The surface this binder covers is mostly helical, with aromatic side chains in the middle, charged ones around the rim and a stretch of strand to one side. It belongs to a bacterial phosphoribosyl transferase domain-containing protein. All structures and binding outcomes here are computed, not measured.

Target sequence: MLKIALLDYVPQRYMRKANFETQETDRFLLGFKAGQRFATHWATKLVSKALSQMDLTNTIIVCIPASCKRTNDRRYKRFSADVCAKCGAINGFEHIQVVGKREKVHISRKHGKQTESNVQIDSDYFQGKRVLLIDDICTTCQTANAFIEQMQAAGADVRMTLFLAKTKNYRRTKQYYN

The starting minibinder has 64 residues, forming an N-terminal loop and two helices: MKLNIKLDKELFKDAVEIYEEYKEIYEEELENGDDEEINEETLEEKQSMEKFFKLQKIKYKRSQ

Co-folded model of the target and the binder:
């Protein structure tokens, strides 16, 4: 399964020394994560340009969910629809549900310390379907890999994961600094 | 594998179009808005966009 990143992300704690391109990328990614409308539109342009060489007419696009429903809707609902409209892909947004669960008293001992979102995947919908995943920033890709496994367990053929950015090791990548 | 997206004339033209569209939207919302929290959020978006566009303009001039 193919993983592609469009941009390089350098963490905020290193921005003071960062060059112009690194600062620009960082401002865009923060705006996108916050659901800012101009940033969402710009992300749609970038992703659509990156996917323009692919025939996606039989492919479902799914954005890897944010940690809670409110954030997921704000960040991805419009974005997913716009990308699919521009690329001719099928919008899978409504077939992934993000639910926060409160633990029952006697079950909560394993989960009571953590605020965790649960993801519910419509397995009947995704069974045997071609899927392209989109995510915002991959540092270790641990969250993305877990979601890929959940989609595959649901019977999806996950062909690709596209990240807006990959976190880079700032000490080994001189191109980010003046 | 990584795909580098370079700022070119097409992307800069797209950035200007997005800037002009959202500048008008944000200004209209701030003029007509009556909810303080929504107005603060809209102002934050507008300020963020202005900083992004300023950086895009500098990047475009550098690439000429």
């Amino acid at each position: 399964m193919l993983k592609i990143a469009l941009l390089d992300y350098v963490p905020q704690r290193y921005m003071r020394k960062a060059n112009f391109e690194t600062q620009e990328t960082d401002r865009f990614l923060l705006g996108f994560k916050a659901g800012q409308r101009f940033a969402t539109h710009w992300a749609t342009k970038l992703v659509s340009k990156a996917l323009s060489q692919m025939d996606l007419t039989n492919t479902i696009i799914v954005c890897i969910p944010a940690s809670c429903k409110r954030t997921n809707d704000r960040r991805y609902k419009r974005f997913s629809a716009d990308v699919c409209a521009k690329c001719g892909a099928i919008n899978g947004f409504e077939h992934i549900q993000v639910v926060g669960k409160r633990e029952k008293v006697h079950i909560s001992r394993k989960h009571g310390k953590q605020t965790e979102s649960n993801v519910q995947i419509d397995s009947d919908y995704f069974q045997g379907k071609r899927v392209l995943l989109i995510d915002d920033i991959c540092t270790t890709c641990q969250t993305a890999n877990a979601f890929i496994e959940q989609m595959q367990a649901a019977g999806a053929d996950v062909r690709m994961t596209l990240f807006l950015a990959k976190t880079k090791n700032y000490r080994r990548t001189k191109q980010y600094y003046n | 594998m990584k795909l580098n997206i370079k700022l070119d004339k097409e992307l800069f033209k797209d950035a200007v179009e997005i800037y002009e569209e959202y500048k008008e939207i944000y200004e209209e919302e701030l003029e007509n808005g009556d909810d303080e929290e929504i107005n603060e959020e809209t102002l934050e978006e507008k300020q963020s966009m202005e900083k992004f566009f300023k950086l895009q303009k500098i990047k475009y001039k550098r690439s000429q």

Each mutant is made from the best design so far, the incumbent, and compared with it. Substitutions are always in the binder.

Problem: Do lysine 51 to glutamine and leucine 55 to asparagine reduce predicted affinity?

Solution: Yes, sharply. In the binder's second helix, Lys51 sits near the like-charged target Arg27, while Leu55 rests against target Phe20 and Glu24. The mutant has no reliable modelled placement. Losing a greasy partner for Phe20 may outweigh any relief from repulsion, but the two effects cannot be separated.

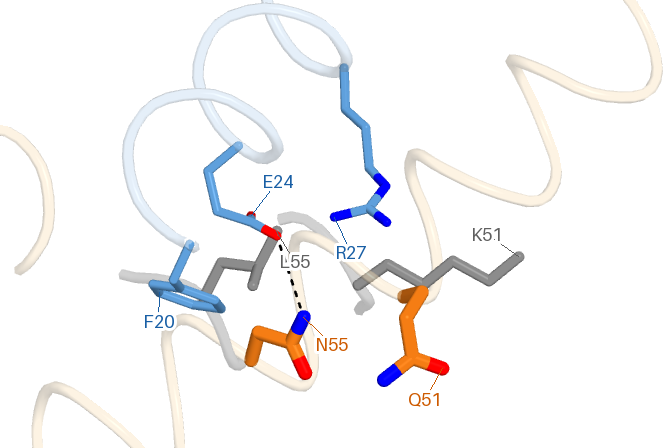
Leucine 55 to asparagine and lysine 51 to glutamine, with old side chains gray, new ones orange, and target Phe20, Glu24 and Arg27 blue. Only one of the repeated predictions is pictured each time, with dashes for its possible hydrogen bonds; a bond that most other predictions lack is treated as absent in the text.

Problem: Is glutamate 45 to leucine, with leucine 55 to phenylalanine, predicted to improve on the incumbent?

Solution: No, it is a long step backward, with no dependable binding arrangement. Binder Glu45, also in the second helix, touches target Gln36 and forms a salt bridge with target Arg37. Leucine cannot supply that charge, and phenylalanine may crowd target Phe20. Either could be responsible.

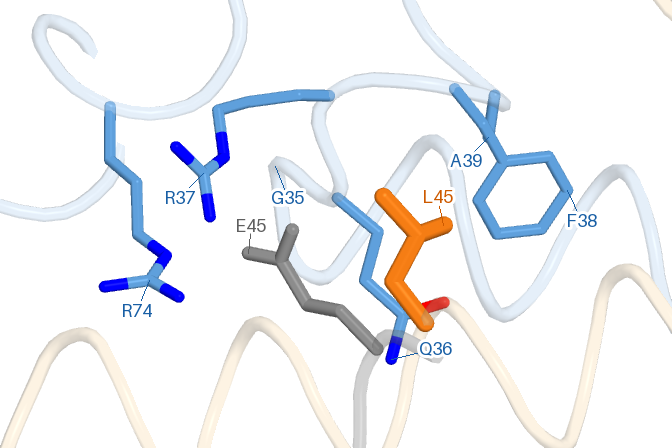
Glutamate 45 to leucine, overlaid on the earlier pose near target Gln36, Arg37 and Phe38.

Problem: Which predicted label fits leucine 11 to methionine plus lysine 51 to arginine: beneficial, detrimental or neutral?

Solution: Beneficial, and both are carried forward. In the binder's first helix, Met11 keeps leucine's contacts with target Trp42 and Lys49 and also reaches Leu46. Binder Arg51 remains near target Arg27 but adds a salt bridge to target Glu24. Flexible packing, the new charge pair or both may help, despite a lost bridge between binder Glu41 and target Arg74.

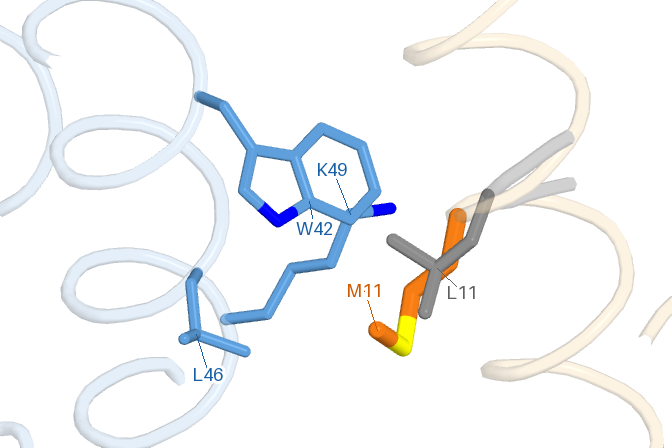
Leucine 11 to methionine beside target Trp42, Leu46 and Lys49.

Problem: Does methionine 11 to isoleucine lower the expected affinity?

Solution: Yes, it does. Isoleucine still meets target Trp42 and Lys49 but misses Leu46, and binder Lys54 loses touch with target Phe20. A shorter side chain, branched near the backbone, probably follows this surface less easily.

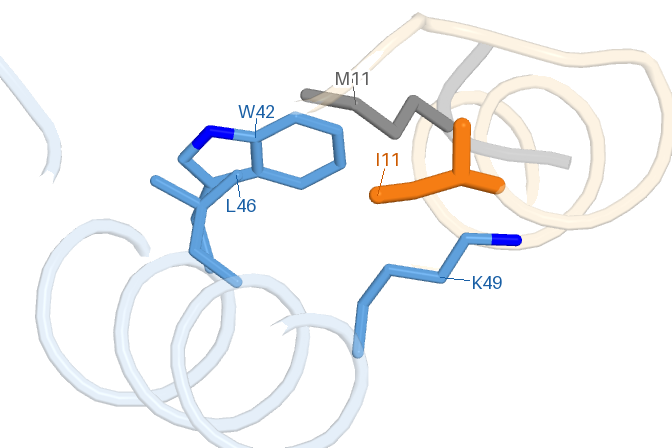
Methionine 11 to isoleucine beside target Trp42, Leu46 and Lys49.

Problem: Are alanine 15 to arginine and tyrosine 26 to threonine a predicted improvement?

Solution: No, they are a major setback, leaving the binder's position uncertain. Binder Ala15 lies against target Trp42, where arginine may not fit. Farther along the first helix, Tyr26 leans on target Arg37 and hydrogen-bonds to the backbone of target Phe38, a reach threonine probably lacks. Neither substitution is tested alone.

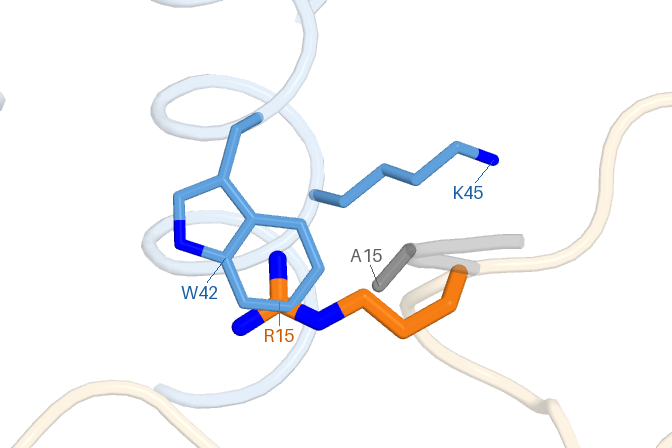
Alanine 15 to arginine, overlaid on the earlier pose beside target Trp42 and Lys45.

Problem: Is methionine 11 to alanine, with glutamine 56 to asparagine, modelled as beneficial, detrimental or neutral?

Solution: Strongly detrimental, and no convincing complex emerges. Alanine removes most of the side chain that covers target Trp42, Leu46 and Lys49. Binder Gln56 only grazes Trp42, so the lost methionine is the likelier cause, though the pairing leaves that unproven.

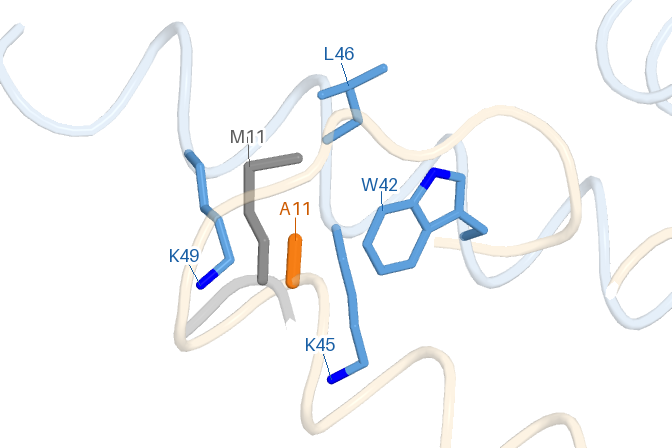
Methionine 11 to alanine, overlaid on the earlier pose near target Trp42, Lys45, Leu46 and Lys49.

Problem: Does methionine 1 to glutamine reduce computed affinity?

Solution: No, it raises it greatly, and this mutant becomes the incumbent. Binder Met1 has no lasting contact, whereas Gln1 makes a backbone-to-backbone hydrogen bond with Ala5 in the target's strand. Binder Lys2 also gains contact with target Leu6, and binder Leu3 with target Ala50. Since the new bond does not use glutamine's side chain, the benefit seems indirect, perhaps a better seating of the whole loop.

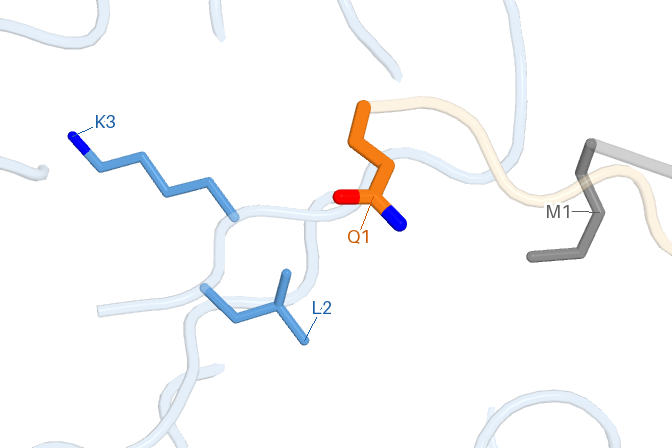
Methionine 1 to glutamine near target Leu2 and Lys3, with the old binder overlaid on the new pose.

Problem: Is threonine 42 to isoleucine expected to beat the incumbent?

Solution: No, they are roughly equal, so threonine stays. Either side chain in this second-helix position merely brushes target Arg37, apparently leaving the added hydrophobic surface little to do.

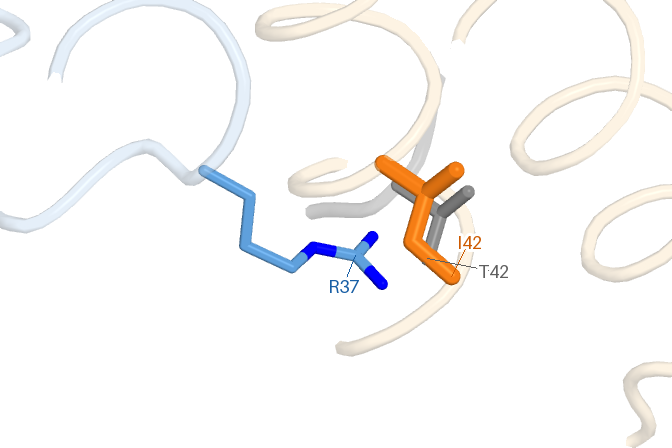
Threonine 42 to isoleucine near target Arg37.

Problem: Beneficial, detrimental or neutral: what is the prediction for leucine 3 to phenylalanine?

Solution: Detrimental. Both loop residues bond to the backbone of target Ala5 and nestle against target Leu6 and Ala50. Elsewhere, binder Ile5 gains contact with Leu6, while binder Tyr22 loses its hydrogen bond to target His41. The larger ring may shift the binder, but the local contacts do not explain the decline.

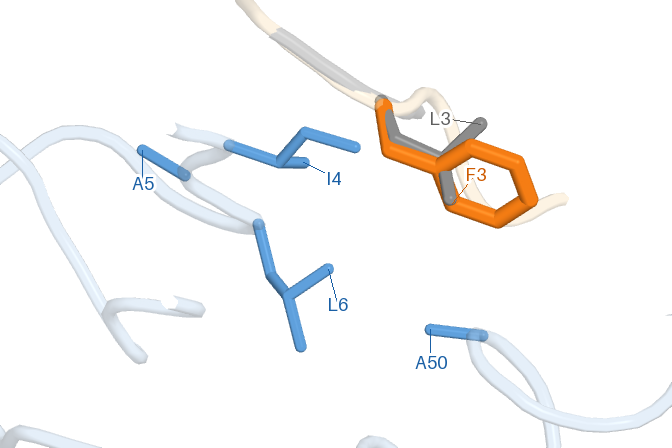
Leucine 3 to phenylalanine among target Ile4, Ala5, Leu6 and Ala50.

Problem: Does leucine 3 to glycine weaken predicted binding?

Solution: Yes, severely. Glycine keeps none of leucine's contacts, and neighbouring binder Lys2 loses target Leu6, Leu7 and its salt bridge to Asp8, although binder Met11 picks up target Leu46 again. With no hydrophobic anchor here and a floppier backbone, the loop probably peels away.

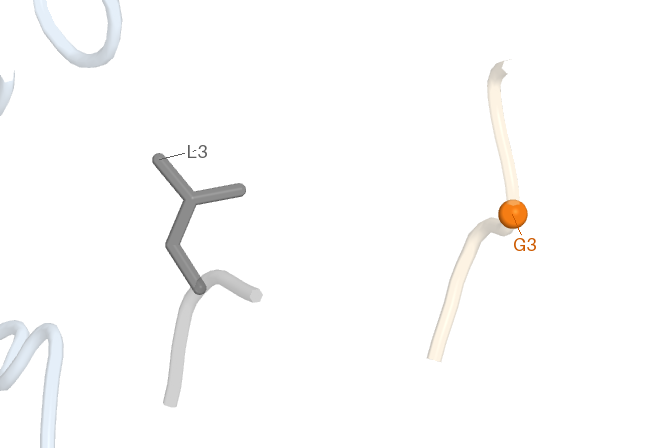
Leucine 3 to glycine, with the old binder overlaid on the new pose.

Problem: Is isoleucine 38 to leucine a modelled improvement?

Solution: No, it comes out about level and is not kept. Neither residue makes steady contact with the target from this spot in the second helix, which likely explains the tolerance.

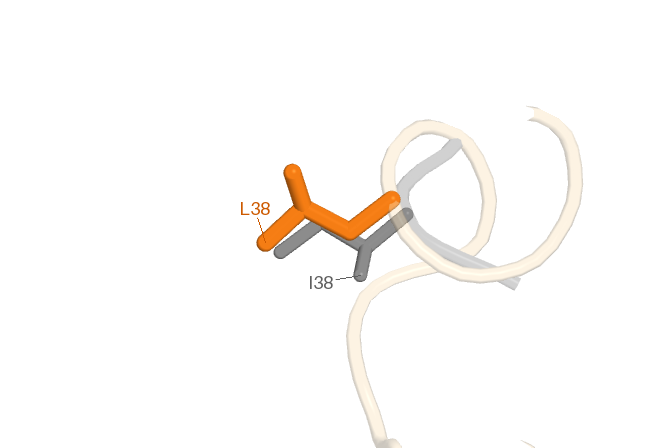
Isoleucine 38 to leucine, with no target residue close enough to draw.

Problem: Is phenylalanine 52 to tryptophan predicted to be beneficial, detrimental or neutral?

Solution: Beneficial, and it joins the incumbent. From the second helix, both rings contact target Phe28, Phe38 and Trp42. With tryptophan, binder Ile18 also gains contact with Phe38, and binder Gln56 with Trp42. The broader ring plausibly fills this aromatic patch more fully and helps both helices settle.

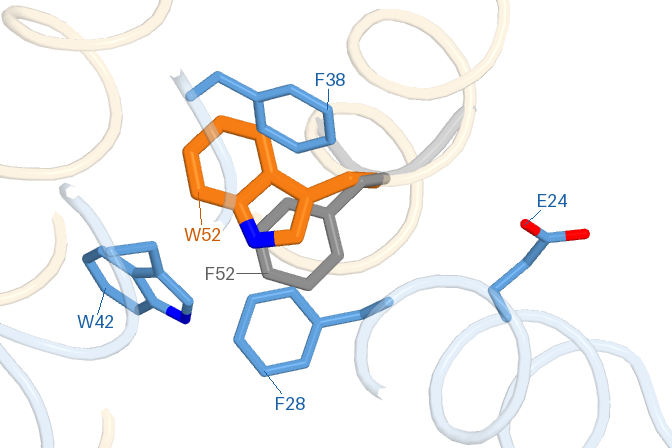
Phenylalanine 52 to tryptophan among target Glu24, Phe28, Phe38 and Trp42.

Problem: Do glutamate 10 to aspartate and glutamate 45 to aspartate reduce expected affinity?

Solution: No, they leave it about the same, and the incumbent stays. Binder position 10 has no stable contact either way. The shorter Asp45 hydrogen-bonds to target Gln36 but gives up target Arg37 and Phe38. Binder Tyr26 loses those two partners as well, and binder Trp52 loses target Phe28. Gains elsewhere may compensate: binder Met11 meets target Leu46, and binder Ile18 meets target Lys45.

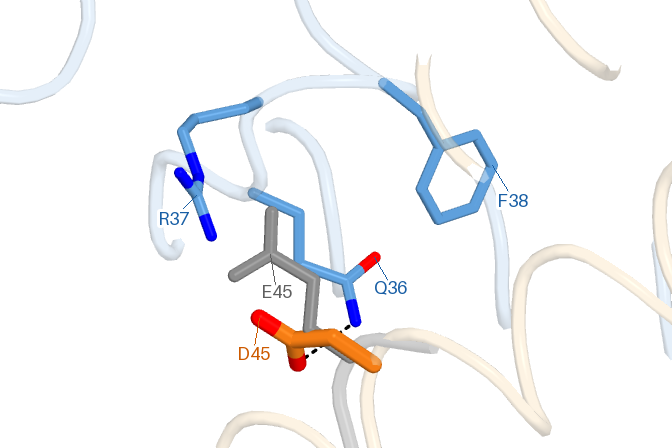
Glutamate 45 to aspartate beside target Gln36, Arg37 and Phe38.

Problem: Is aspartate 14 to glutamine, with isoleucine 18 to glycine, predicted to be a step forward?

Solution: No, it falls far behind, with no trustworthy docked structure. Binder Asp14 forms a salt bridge with target Lys45, and binder Ile18 covers target Phe38, His41 and Trp42. Glutamine removes the charge, while glycine removes the packing and may loosen the first helix. Their shares of the damage are unknown.

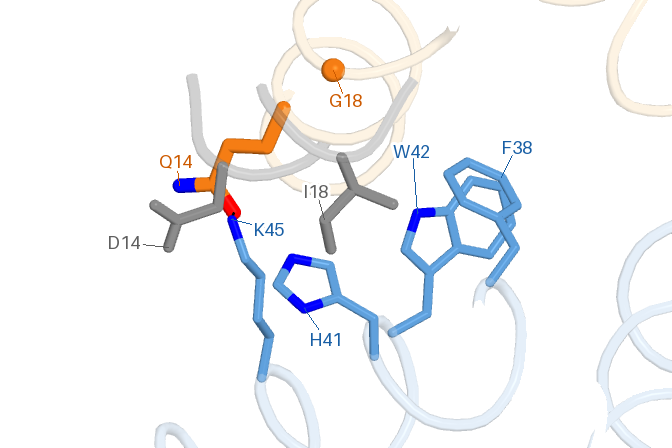
Isoleucine 18 to glycine and aspartate 14 to glutamine near target Phe38, His41, Trp42 and Lys45.

Problem: Which label does the prediction give tyrosine 22 to aspartate: beneficial, detrimental or neutral?

Solution: Highly detrimental, and the binder can no longer be placed reliably. Tyr22, in its first helix, spans target Arg37, Phe38 and His41 and hydrogen-bonds to the histidine. An acid might seem a good match for Arg37, but aspartate is probably too short and polar to replace the ring.

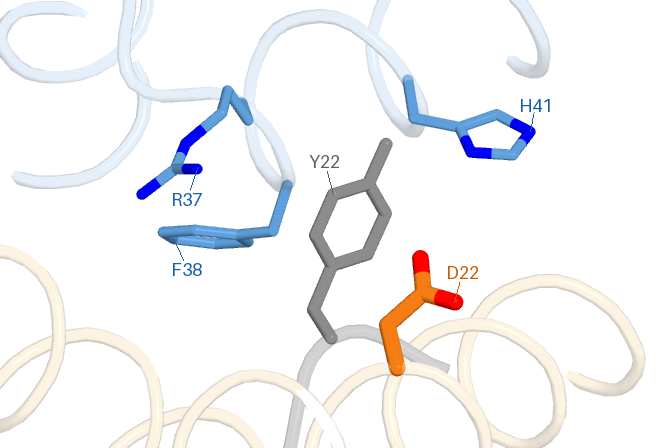
Tyrosine 22 to aspartate, overlaid on the earlier pose beside target Arg37, Phe38 and His41.

The best design overall carries methionine 1 to glutamine, leucine 11 to methionine, lysine 51 to arginine and phenylalanine 52 to tryptophan. It is predicted to be far better than the start, with a confidently modelled interface.

Final sequence: QKLNIKLDKEMFKDAVEIYEEYKEIYEEELENGDDEEINEETLEEKQSMERWFKLQKIKYKRSQ

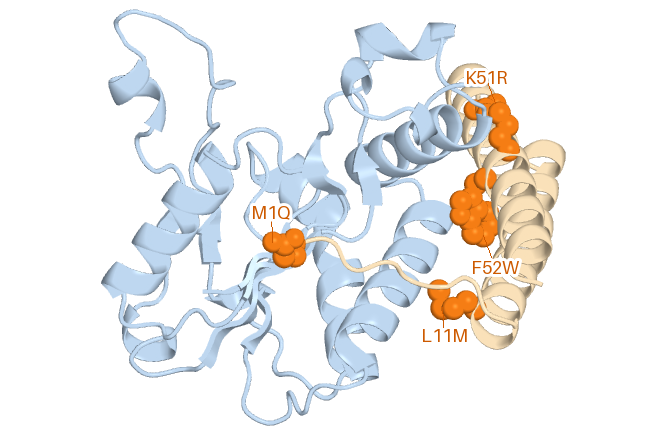
The final complex, with the target pale blue, the binder pale orange and side chains that differ from the start as orange spheres.

The predictions favor close hydrophobic cover of the target's aromatic centre at Phe28, Phe38, His41 and Trp42. The binder supplies it with tryptophan at 52, isoleucine at 18, tyrosine at 22, a flexible methionine at 11 and a small alanine at 15. Along the target's strand, they favor a loop held by backbone hydrogen bonds, with glutamine at binder position 1 and leucine at 3, where both phenylalanine and glycine fare worse.

Around the rim, binder Leu55 covers target Phe20, and binder Tyr26 lies along target Arg37. Charges are largely complementary: binder Asp8, Asp14, Glu29 and Glu45 face target Lys49, Lys45 and Arg37, while binder Lys2, Arg51 and Arg62 face target Asp8, Glu24 and Glu21. Not every pair appears essential, since one mutant loses the Glu45 bridge at little predicted cost, and modest swaps at the outlying binder positions 38 and 42 make little difference. Above all, the predictions argue against trading well-packed hydrophobic or aromatic side chains for tiny or polar ones.